# A helical minibinder against Incilarin A

The starting design is an 86-residue helical minibinder that sits against Incilarin A, from the abalone Haliotis, mainly through its fourth helix. All structures here are computer models, and the effects on binding are predicted from their interfaces rather than measured.

Target sequence: MKYIVLIEIYIVYLSRAQVFGDCLDEWTSYAGSCYALVDAPETWAGAAEICERFGGYLVEITSSDENDFVKRFVKARGNANVWTGGSDLLSAGHWRWLYSRDIITYFEWASGEPEMVSTDRCIQLWSEKAFSWDDTPCDDENAFVCETGTDGPDIVG

Starting design: SLVDEIIKVIEELEDAFNKGDKELTEELEKKLEKLLEEFEEKGKGDPDGISDLKRIREKLESVNIDPYYKVAFKYMVSKYEREFSQ

Co-folded model of the target and the binder:
Amino acid sequence: MKYIVLIEIYIVYLSRAQVFGDCLDEWTSYAGSCYALVDAPETWAGAAEICERFGGYLVEITSSDENDFVKRFVKARGNANVWTGGSDLLSAGHWRWLYSRDIITYFEWASGEPEMVSTDRCIQLWSEKAFSWDDTPCDDENAFVCETGTDGPDIVG
Amino acid sequence: SLVDEIIKVIEELEDAFNKGDKELTEELEKKLEKLLEEFEEKGKGDPDGISDLKRIREKLESVNIDPYYKVAFKYMVSKYEREFSQ
């Protein structure tokens, strides 16, 4: 299982490299955080769990500067749609980040989004719309971006 | 104790989820979220805080509940583990 092996490699690699406050070689530093794209299709909950095993979380985009960075980051690495950590699963129509549990206040919805249909609860970066934001069924499978602090994932012993 | 209450609610949540009792499941999910928020506040500075979080994580990993809520609660635990380790 090719993508499971890649995930195992990332977990081991991340655990060993978090020692000195810089991002791991496979992670990209921006503004006090580290980012990694996982180009393996997962449901939103599955993607969130994988990021958690890395010691991080699904990306939380809280400013236009961060949004511009993340869009460049994912565009450089492919054309798949990409999960973020945003959803309205706890309260319909009320968007919240999974890790911080903050109410989302910065958005870059694609034209006509969010769709206001009851089945579209998770925020993806939509490759066909220049990675602007879209709400889509959380059971769809996408690539995803994990985020951590600049010291990398914690090794909890 | 608060951690014992959290563990008990997780067990009740699994039971309600397995029975398909949607109304009780939603009630218990909200209750668990509030208890975990309380745990963040009260467990900070408690010498048992880290070991209690480990117990909560182990219980969450062992239960059959809604995958979204399972990962949401695990994220809360992970955040608290980082906070309590600082």

At the start of helix 4, binder Y68 packs on target W44, L89 and L90, and binder Y69 also lies on L90. Binder V71 rests on the target helix carrying A45, A48 and E49. Binder Y75 sits between that helix and target L98 and Y99, while binder M76, K79 and R82 meet the loop around Y99 and R101. Salt bridges join binder E33 and E37 to target R101, binder R57 to target E52, and binder K74 to target E49.

Mutations are always in the binder. Each variant is built on, and compared with, the best design so far, called the baseline.

## E37D+Y69R

Binder E37, in helix 2, packs on target R101 and forms a salt bridge with it, while Y69 packs on target L90. What this variant does to predicted binding is essentially nothing, and the baseline stays. The shorter D37 keeps the salt bridge without the packing, and R69 only grazes L90. Neither packing contact seems essential in this design.

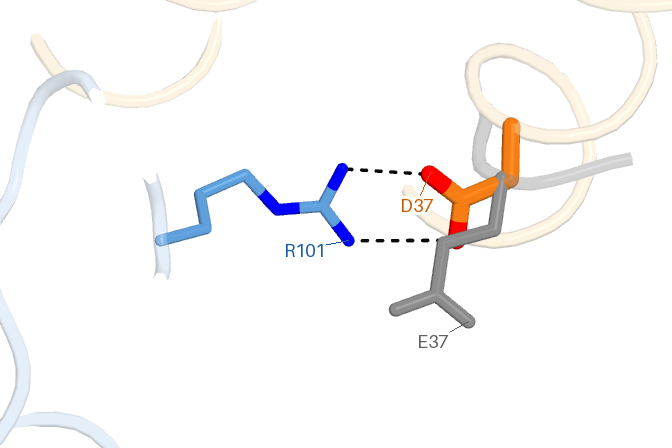
E37D beside target R101, with the old side chain in gray, the new one in orange and the target's residues in blue. Here and below, any dashes link polar atoms that lie close in one sampled model; some don't hold up in repeat predictions, and the text doesn't count them.

## K54I

Binder K54, in helix 3, has no lasting contact with the target. If K54I is made, binding is predicted to be far poorer, so it is set aside. The model no longer places the binder with confidence, which the contacts do not explain.

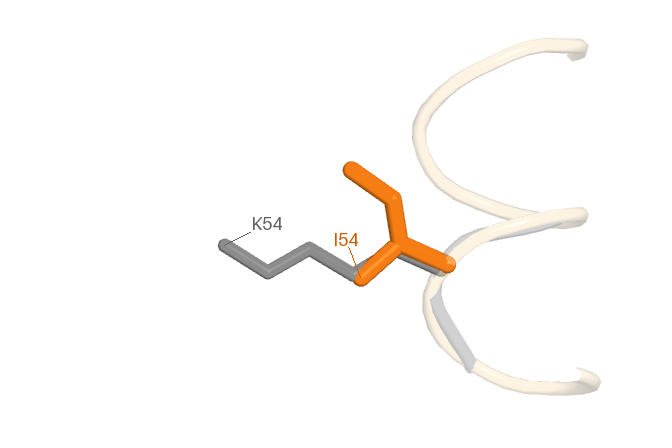
K54I laid onto the baseline's pose, with no target residue near enough to draw.

## Y68W+K74R

Binder Y68 packs on target W44, L89 and L90, and K74 pairs with target E49. The predicted outcome is a strongly destabilized complex, and both mutations are dropped. No reliable binding position emerges. Arginine keeps the positive charge, so crowding by the larger tryptophan is a plausible cause, but the two are not tested separately.

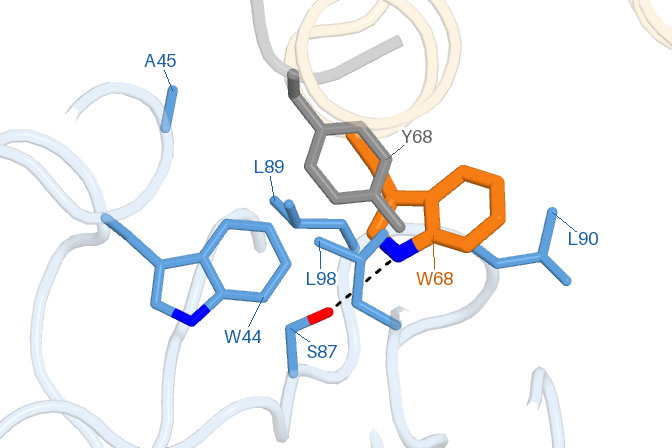
Y68W among target W44, A45, L89 and L90.

## V71N+S78D

Binder V71 packs on target A45, A48 and E49, and S78 hydrogen-bonds to target E52. Relative to the baseline, this variant sharply reduces predicted binding and is discarded. Its placement is uncertain. Asparagine would put a polar amide against small nonpolar side chains, and aspartate would bring a negative charge close to E52. Either could be costly.

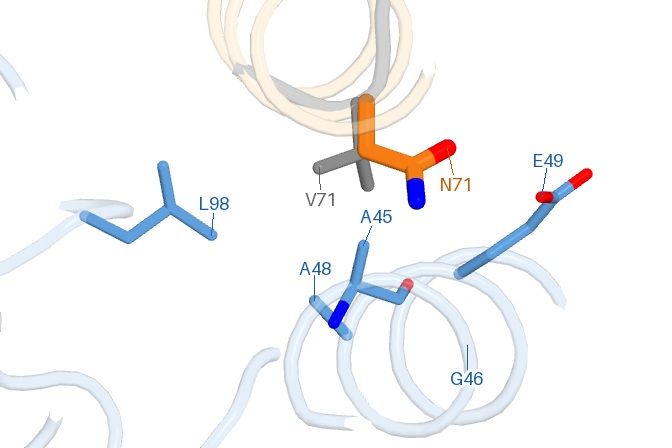
V71N laid onto the baseline's pose, near target A45, A48 and E49.

## R57N

Binder R57 reaches from helix 3 to form a salt bridge with target E52. With R57N, binding is expected to be much poorer, and arginine stays. The model cannot settle on a docked arrangement. Asparagine is shorter and neutral, so the lost charge pair may matter in this design.

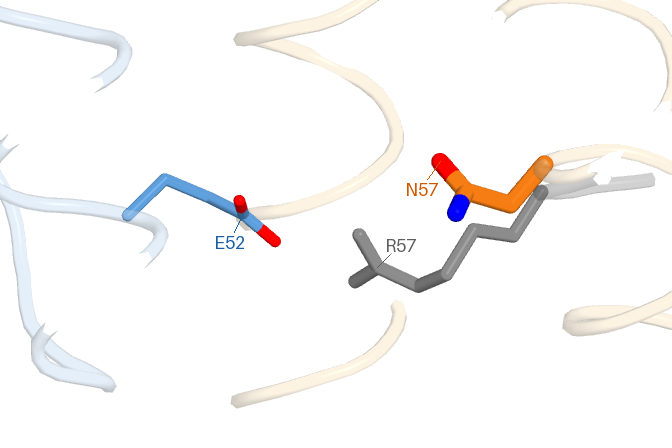
R57N laid onto the baseline's pose, near target E52.

## V71A+A72D

Binder V71 lies on the target's A45, A48 and E49, and its neighbor A72 just brushes target L98. Together these mutations greatly destabilize the modelled complex and are not kept. The binder has no well-defined position. Alanine offers less packing surface than valine, and aspartate may be hard to bury beside a leucine, though their shares are unknown.

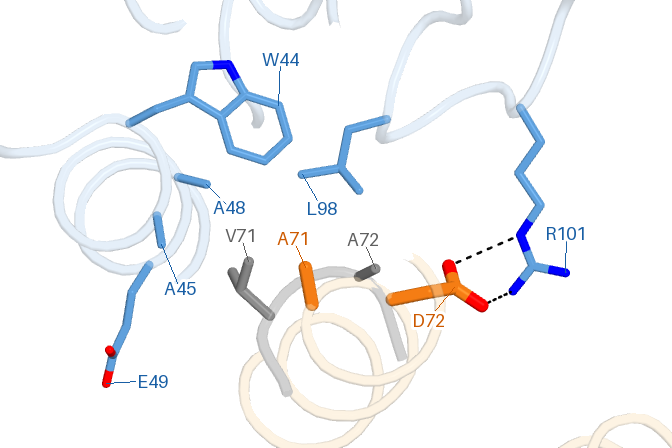
V71A+A72D near target W44, A45, A48, E49 and L98.

## Y75R

Binder Y75 packs on target A48, E52, Y57, L98 and Y99, and hydrogen-bonds to the backbone of A48 and L58. What Y75R does to predicted binding is reduce it severely, so the baseline stands. No trustworthy complex is found. A flexible, charged chain probably cannot replace a flat ring that both packs and hydrogen-bonds here.

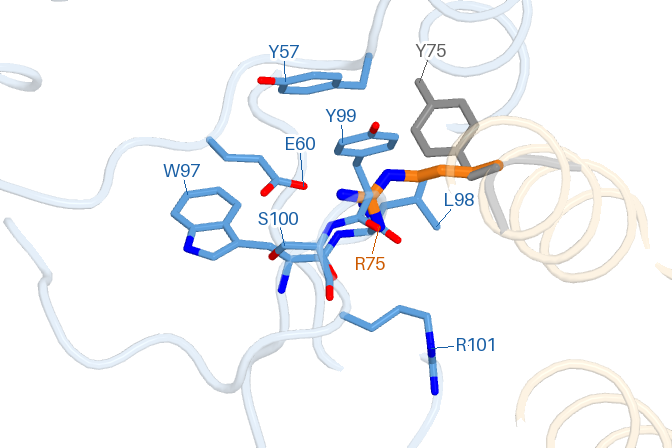
Y75R laid onto the baseline's pose, near target Y57, L98, Y99 and R101.

## Y75E

The same binder tyrosine, lodged between the target's A48 helix and L98 and Y99, now becomes glutamate. Binding is predicted to be far poorer, and Y75 is retained. The docking is again uncertain. Since both charges fare badly, loss of the tyrosine is the simplest explanation, and repulsion from target E52 may add to it.

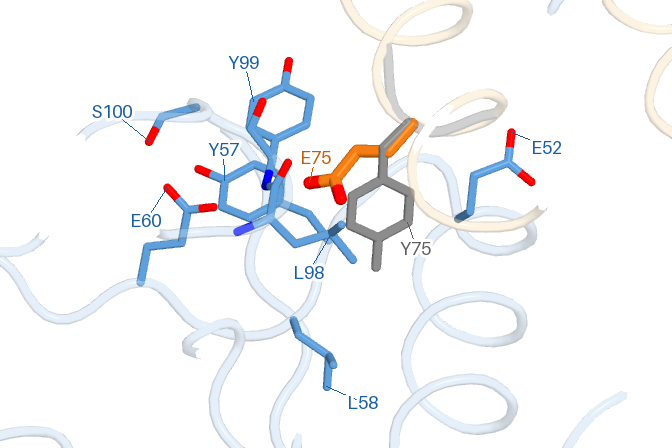
Y75E laid onto the baseline's pose, near target E52, Y57, L98 and Y99.

## Y68V

Binder Y68 lays its ring against target W44, L89 and L90. Y68V stabilizes the predicted complex and becomes the baseline. Valine keeps W44 and L89 and meets C138 in place of L90, suggesting that a smaller side chain settles better into this pocket.

Elsewhere, binder E33 gains packing on target L90 and binder K79 on R101, while binder E37 stops packing on R101 and V71 on A48. The salt bridge from binder R57 to target E52 also goes, so it is not required in every design.

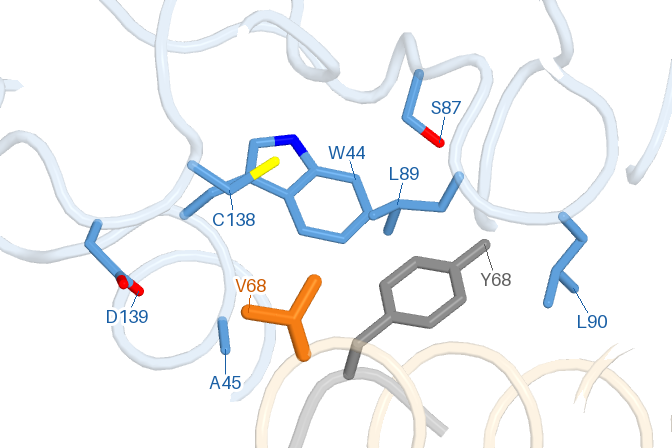
Y68V among target W44, L89, L90 and C138.

## D66N+Y69K

Binder D66, in the loop before helix 4, makes no consistent target contact. Y69 now packs on target L89 and L90 and hydrogen-bonds to the L89 backbone. This pair greatly reduces predicted binding and is left behind. The model loses confidence in the binder's placement. Lysine may cover the leucines less well than a ring, or D66 may help stabilize the start of the helix, as aspartates often do.

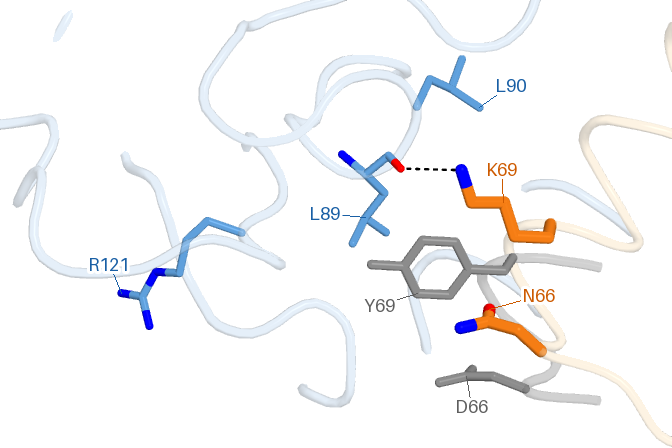
D66N+Y69K near target L89, L90 and R121.

## K54I+V68H

Binder K54 still has no regular partner on the target, while V68 packs on target W44, L89 and C138. If both mutations are made, binding is predicted to be better, and this variant becomes the baseline.

H68 keeps valine's contacts, adds packing on target A45 and D139, and hydrogen-bonds to D139 and the A45 backbone. Binder A72 gains target L90, and binder Y75 leaves E52. Histidine's compact, polar ring seems suited to a pocket with nonpolar walls and hydrogen-bond partners. It is the likelier contributor, since I54 stays off the target, but it is not tested alone. The earlier penalty for K54I apparently depends on context.

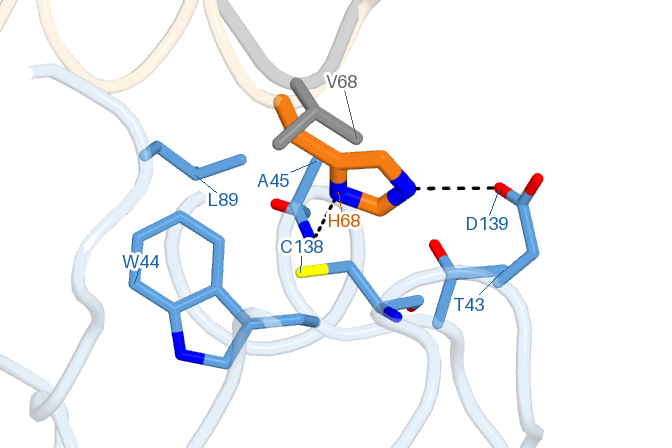
V68H among target W44, A45, L89, C138 and D139.

## M76D

Binder M76 packs on target R101. M76D leaves the predicted stability of the complex about unchanged, so methionine stays. D76 forms salt bridges with target R96 and R101, binder E33 also pairs with R96, and binder H68 reaches T43. However, binder E37 loses its bridge to R101, Y75 its hydrogen bond to A48, and K79 its packing on S100. The gains and losses appear to cancel.

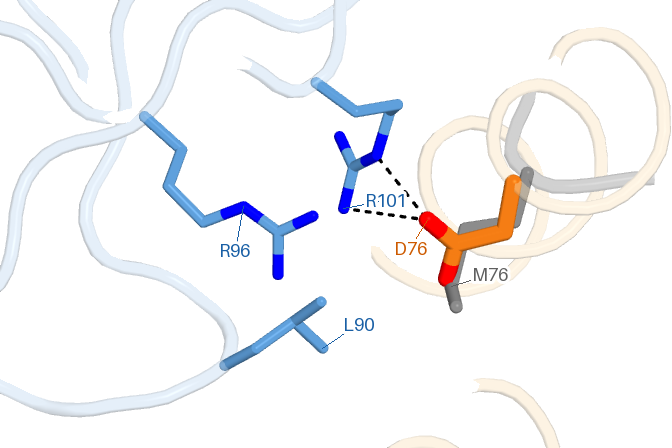
M76D near target L90, R96 and R101.

## E33A+K79N

Binder E33 packs on target L90 and pairs with R101, while K79 packs on target S100 and R101. What this variant does to predicted binding is improve it, and both mutations carry forward.

A33 still touches L90, and N79 packs on R101 and hydrogen-bonds to the Y99 backbone. Binder M76 gains target L90, while binder Y69 loses L90 and H68 loses L89. The salt bridges from binder positions 33 and 37 to R101 both disappear, so they seem dispensable. A neutral amide may suit this loop better than a positive lysine beside an arginine, though either mutation could supply the gain.

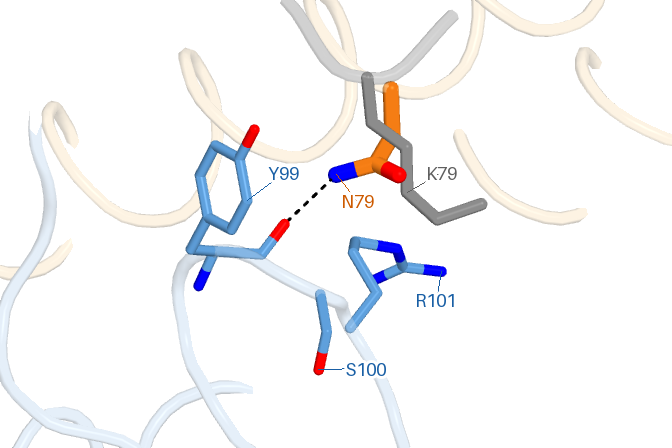
K79N beside target Y99, S100 and R101.

## Y69K+Y75F

Binder Y69 packs on target L89 and hydrogen-bonds to its backbone, and Y75 packs on target L98 and Y99. With these mutations, binding is expected to be poorer, and the baseline holds.

K69 keeps the L89 contacts and adds a salt bridge to target D120. F75 keeps L98 and Y99 and also touches E52. Despite further gains elsewhere, binder A33 leaves target L90 and N79 loses its hydrogen bond to Y99. Losing either tyrosine could be responsible, and the new salt bridge does not appear to compensate.

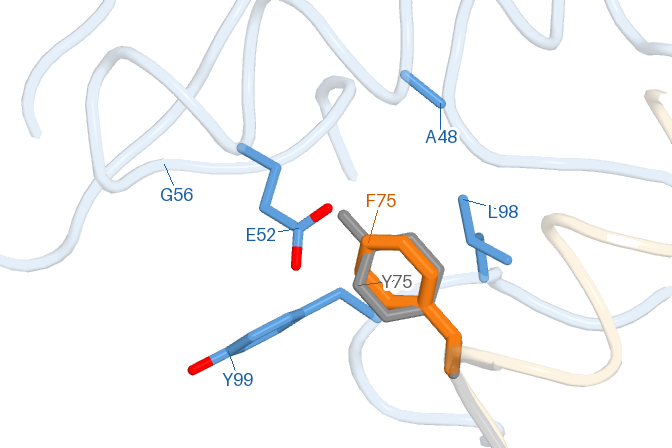
Y75F among target A48, E52, L98 and Y99.

## V71A+F73S

Binder V71 now packs on target A45, E49 and L98, and F73 on target L90. The computed outcome is a much less stable complex, so neither mutation is kept. A71 barely reaches target W44, A45 and L98, and S73 only skims L90. Binder Y69 also loses its hydrogen bond to L89, though some contacts form elsewhere. Shrinking both side chains probably leaves the nonpolar patch poorly covered.

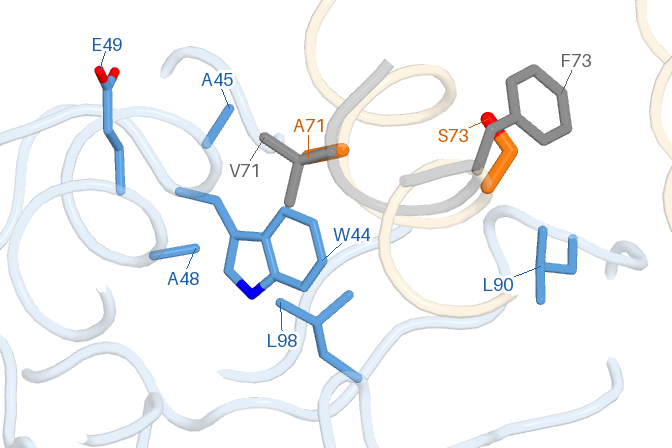
V71A+F73S near target W44, A45, E49, L90 and L98.

## A33Y+E81I

Binder A33 packs on target L90, and E81, in helix 4, has no persistent target contact. This variant improves predicted binding and becomes the baseline.

Y33 also packs on L90, plausibly covering more of it, while I81 stays off the target. Binder Y69 regains L90 as M76 loses it, and binder Y75 and N79 gain hydrogen bonds to the backbone of target A48 and S100, respectively. The helix may be seated better, but neither mutation can be credited alone.

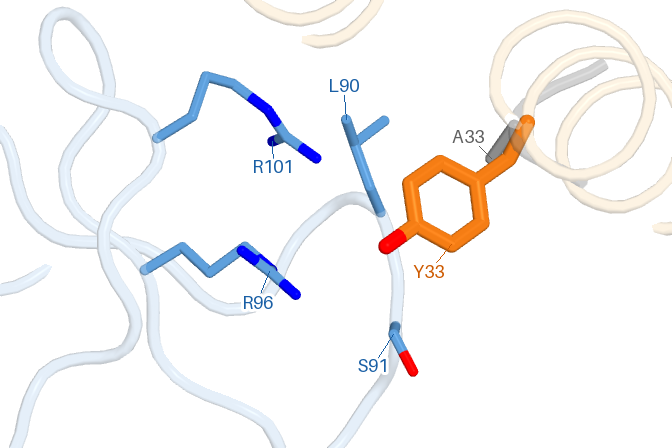
A33Y near target L90, S91, R96 and R101.

## Y33M+Y75R

Binder Y33 packs on target L90, while Y75 packs on target L98 and Y99 and hydrogen-bonds to the A48 backbone. If this pair is introduced, binding is predicted to be poorer, so both tyrosines stay.

M33 keeps L90. R75 keeps L98 and Y99 but trades the A48 hydrogen bond for a salt bridge with target E52. Binder N79 loses its bond to S100, and R82 lets go of Y99. Given the earlier result for Y75R alone, arginine is the likelier cause.

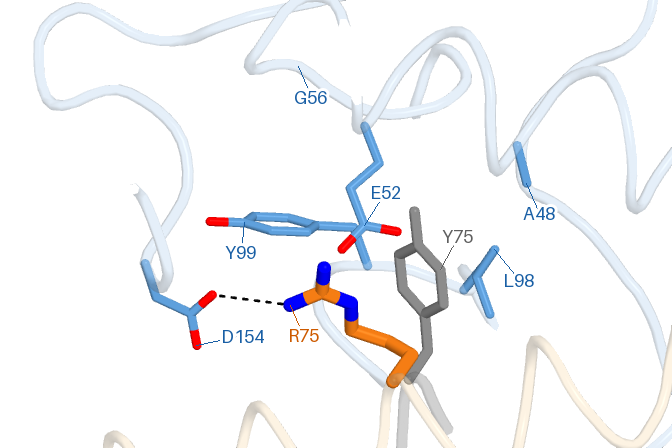
Y75R among target A48, E52, L98 and Y99.

## A72V+Y75M

Binder A72 packs on target L90, and Y75 bridges the target's A48 backbone and its L98 and Y99. The pair strongly destabilizes the predicted complex and is not adopted.

V72 touches target W44 and L98 as well as L90. M75 keeps L98 and Y99 but lacks the A48 hydrogen bond. Binder K74 and Y80 gain contacts, yet F73 leaves target L90, and N79 and R82 lose backbone bonds to S100 and Y99. The bulkier valine may displace the helix, or methionine may anchor it less well.

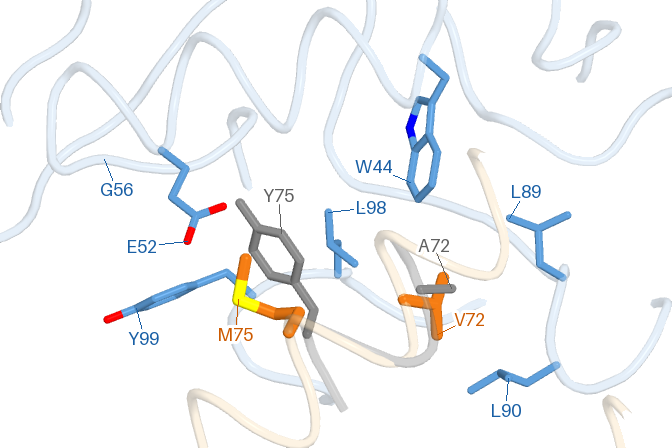
A72V+Y75M near target W44, L90, L98 and Y99.

## The resulting design

The best design overall is the A33Y+E81I variant, which differs from the start by E33Y+K54I+Y68H+K79N+E81I. Its predicted binding is far better than the starting design's, and its interface is modelled with confidence.

Final sequence: SLVDEIIKVIEELEDAFNKGDKELTEELEKKLYKLLEEFEEKGKGDPDGISDLIRIREKLESVNIDPHYKVAFKYMVSNYIREFSQ

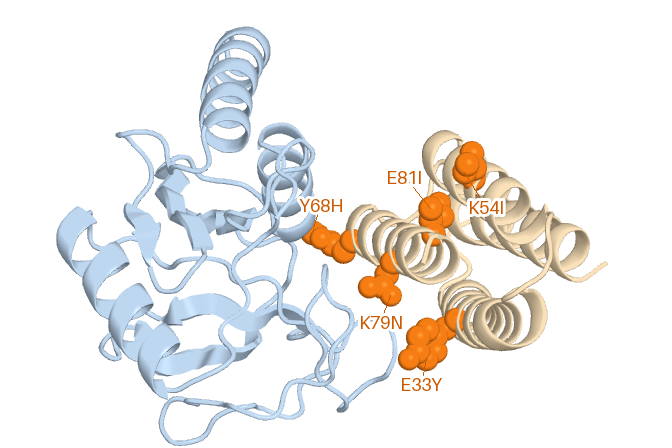
The whole final complex, with the target in pale blue, the binder in pale orange and the side chains that differ from the start as orange spheres.

## What the target wants from a binder

The predictions favor a helix that combines nonpolar packing with hydrogen bonds to the target's backbone. At binder position 68 they favor a compact side chain in the pocket of target W44, L89 and C138, with histidine also able to bond to A45, C138 and D139. At 75 they favor tyrosine, which packs on target L98 and Y99 and bonds to A48. Every variant replacing it fares worse.

Target L90 is best covered by nonpolar and aromatic groups, here binder Y33, Y69, A72 and F73, with V71 resting on target A45, E49 and L98. Along the target's Y99 to R101 loop, the favored design uses neutral N79 and long R82 for backbone hydrogen bonds, and M76 for packing.

The predictions argue against charge at binder position 75. Less firmly, because these mutations come in pairs, they disfavor tryptophan at 68, lysine at 69, smaller or polar residues at 71 and 73, and larger ones at 72. Extra salt bridges bring no predicted gain in these variants, and the final modelled interface relies on packing and hydrogen bonds instead.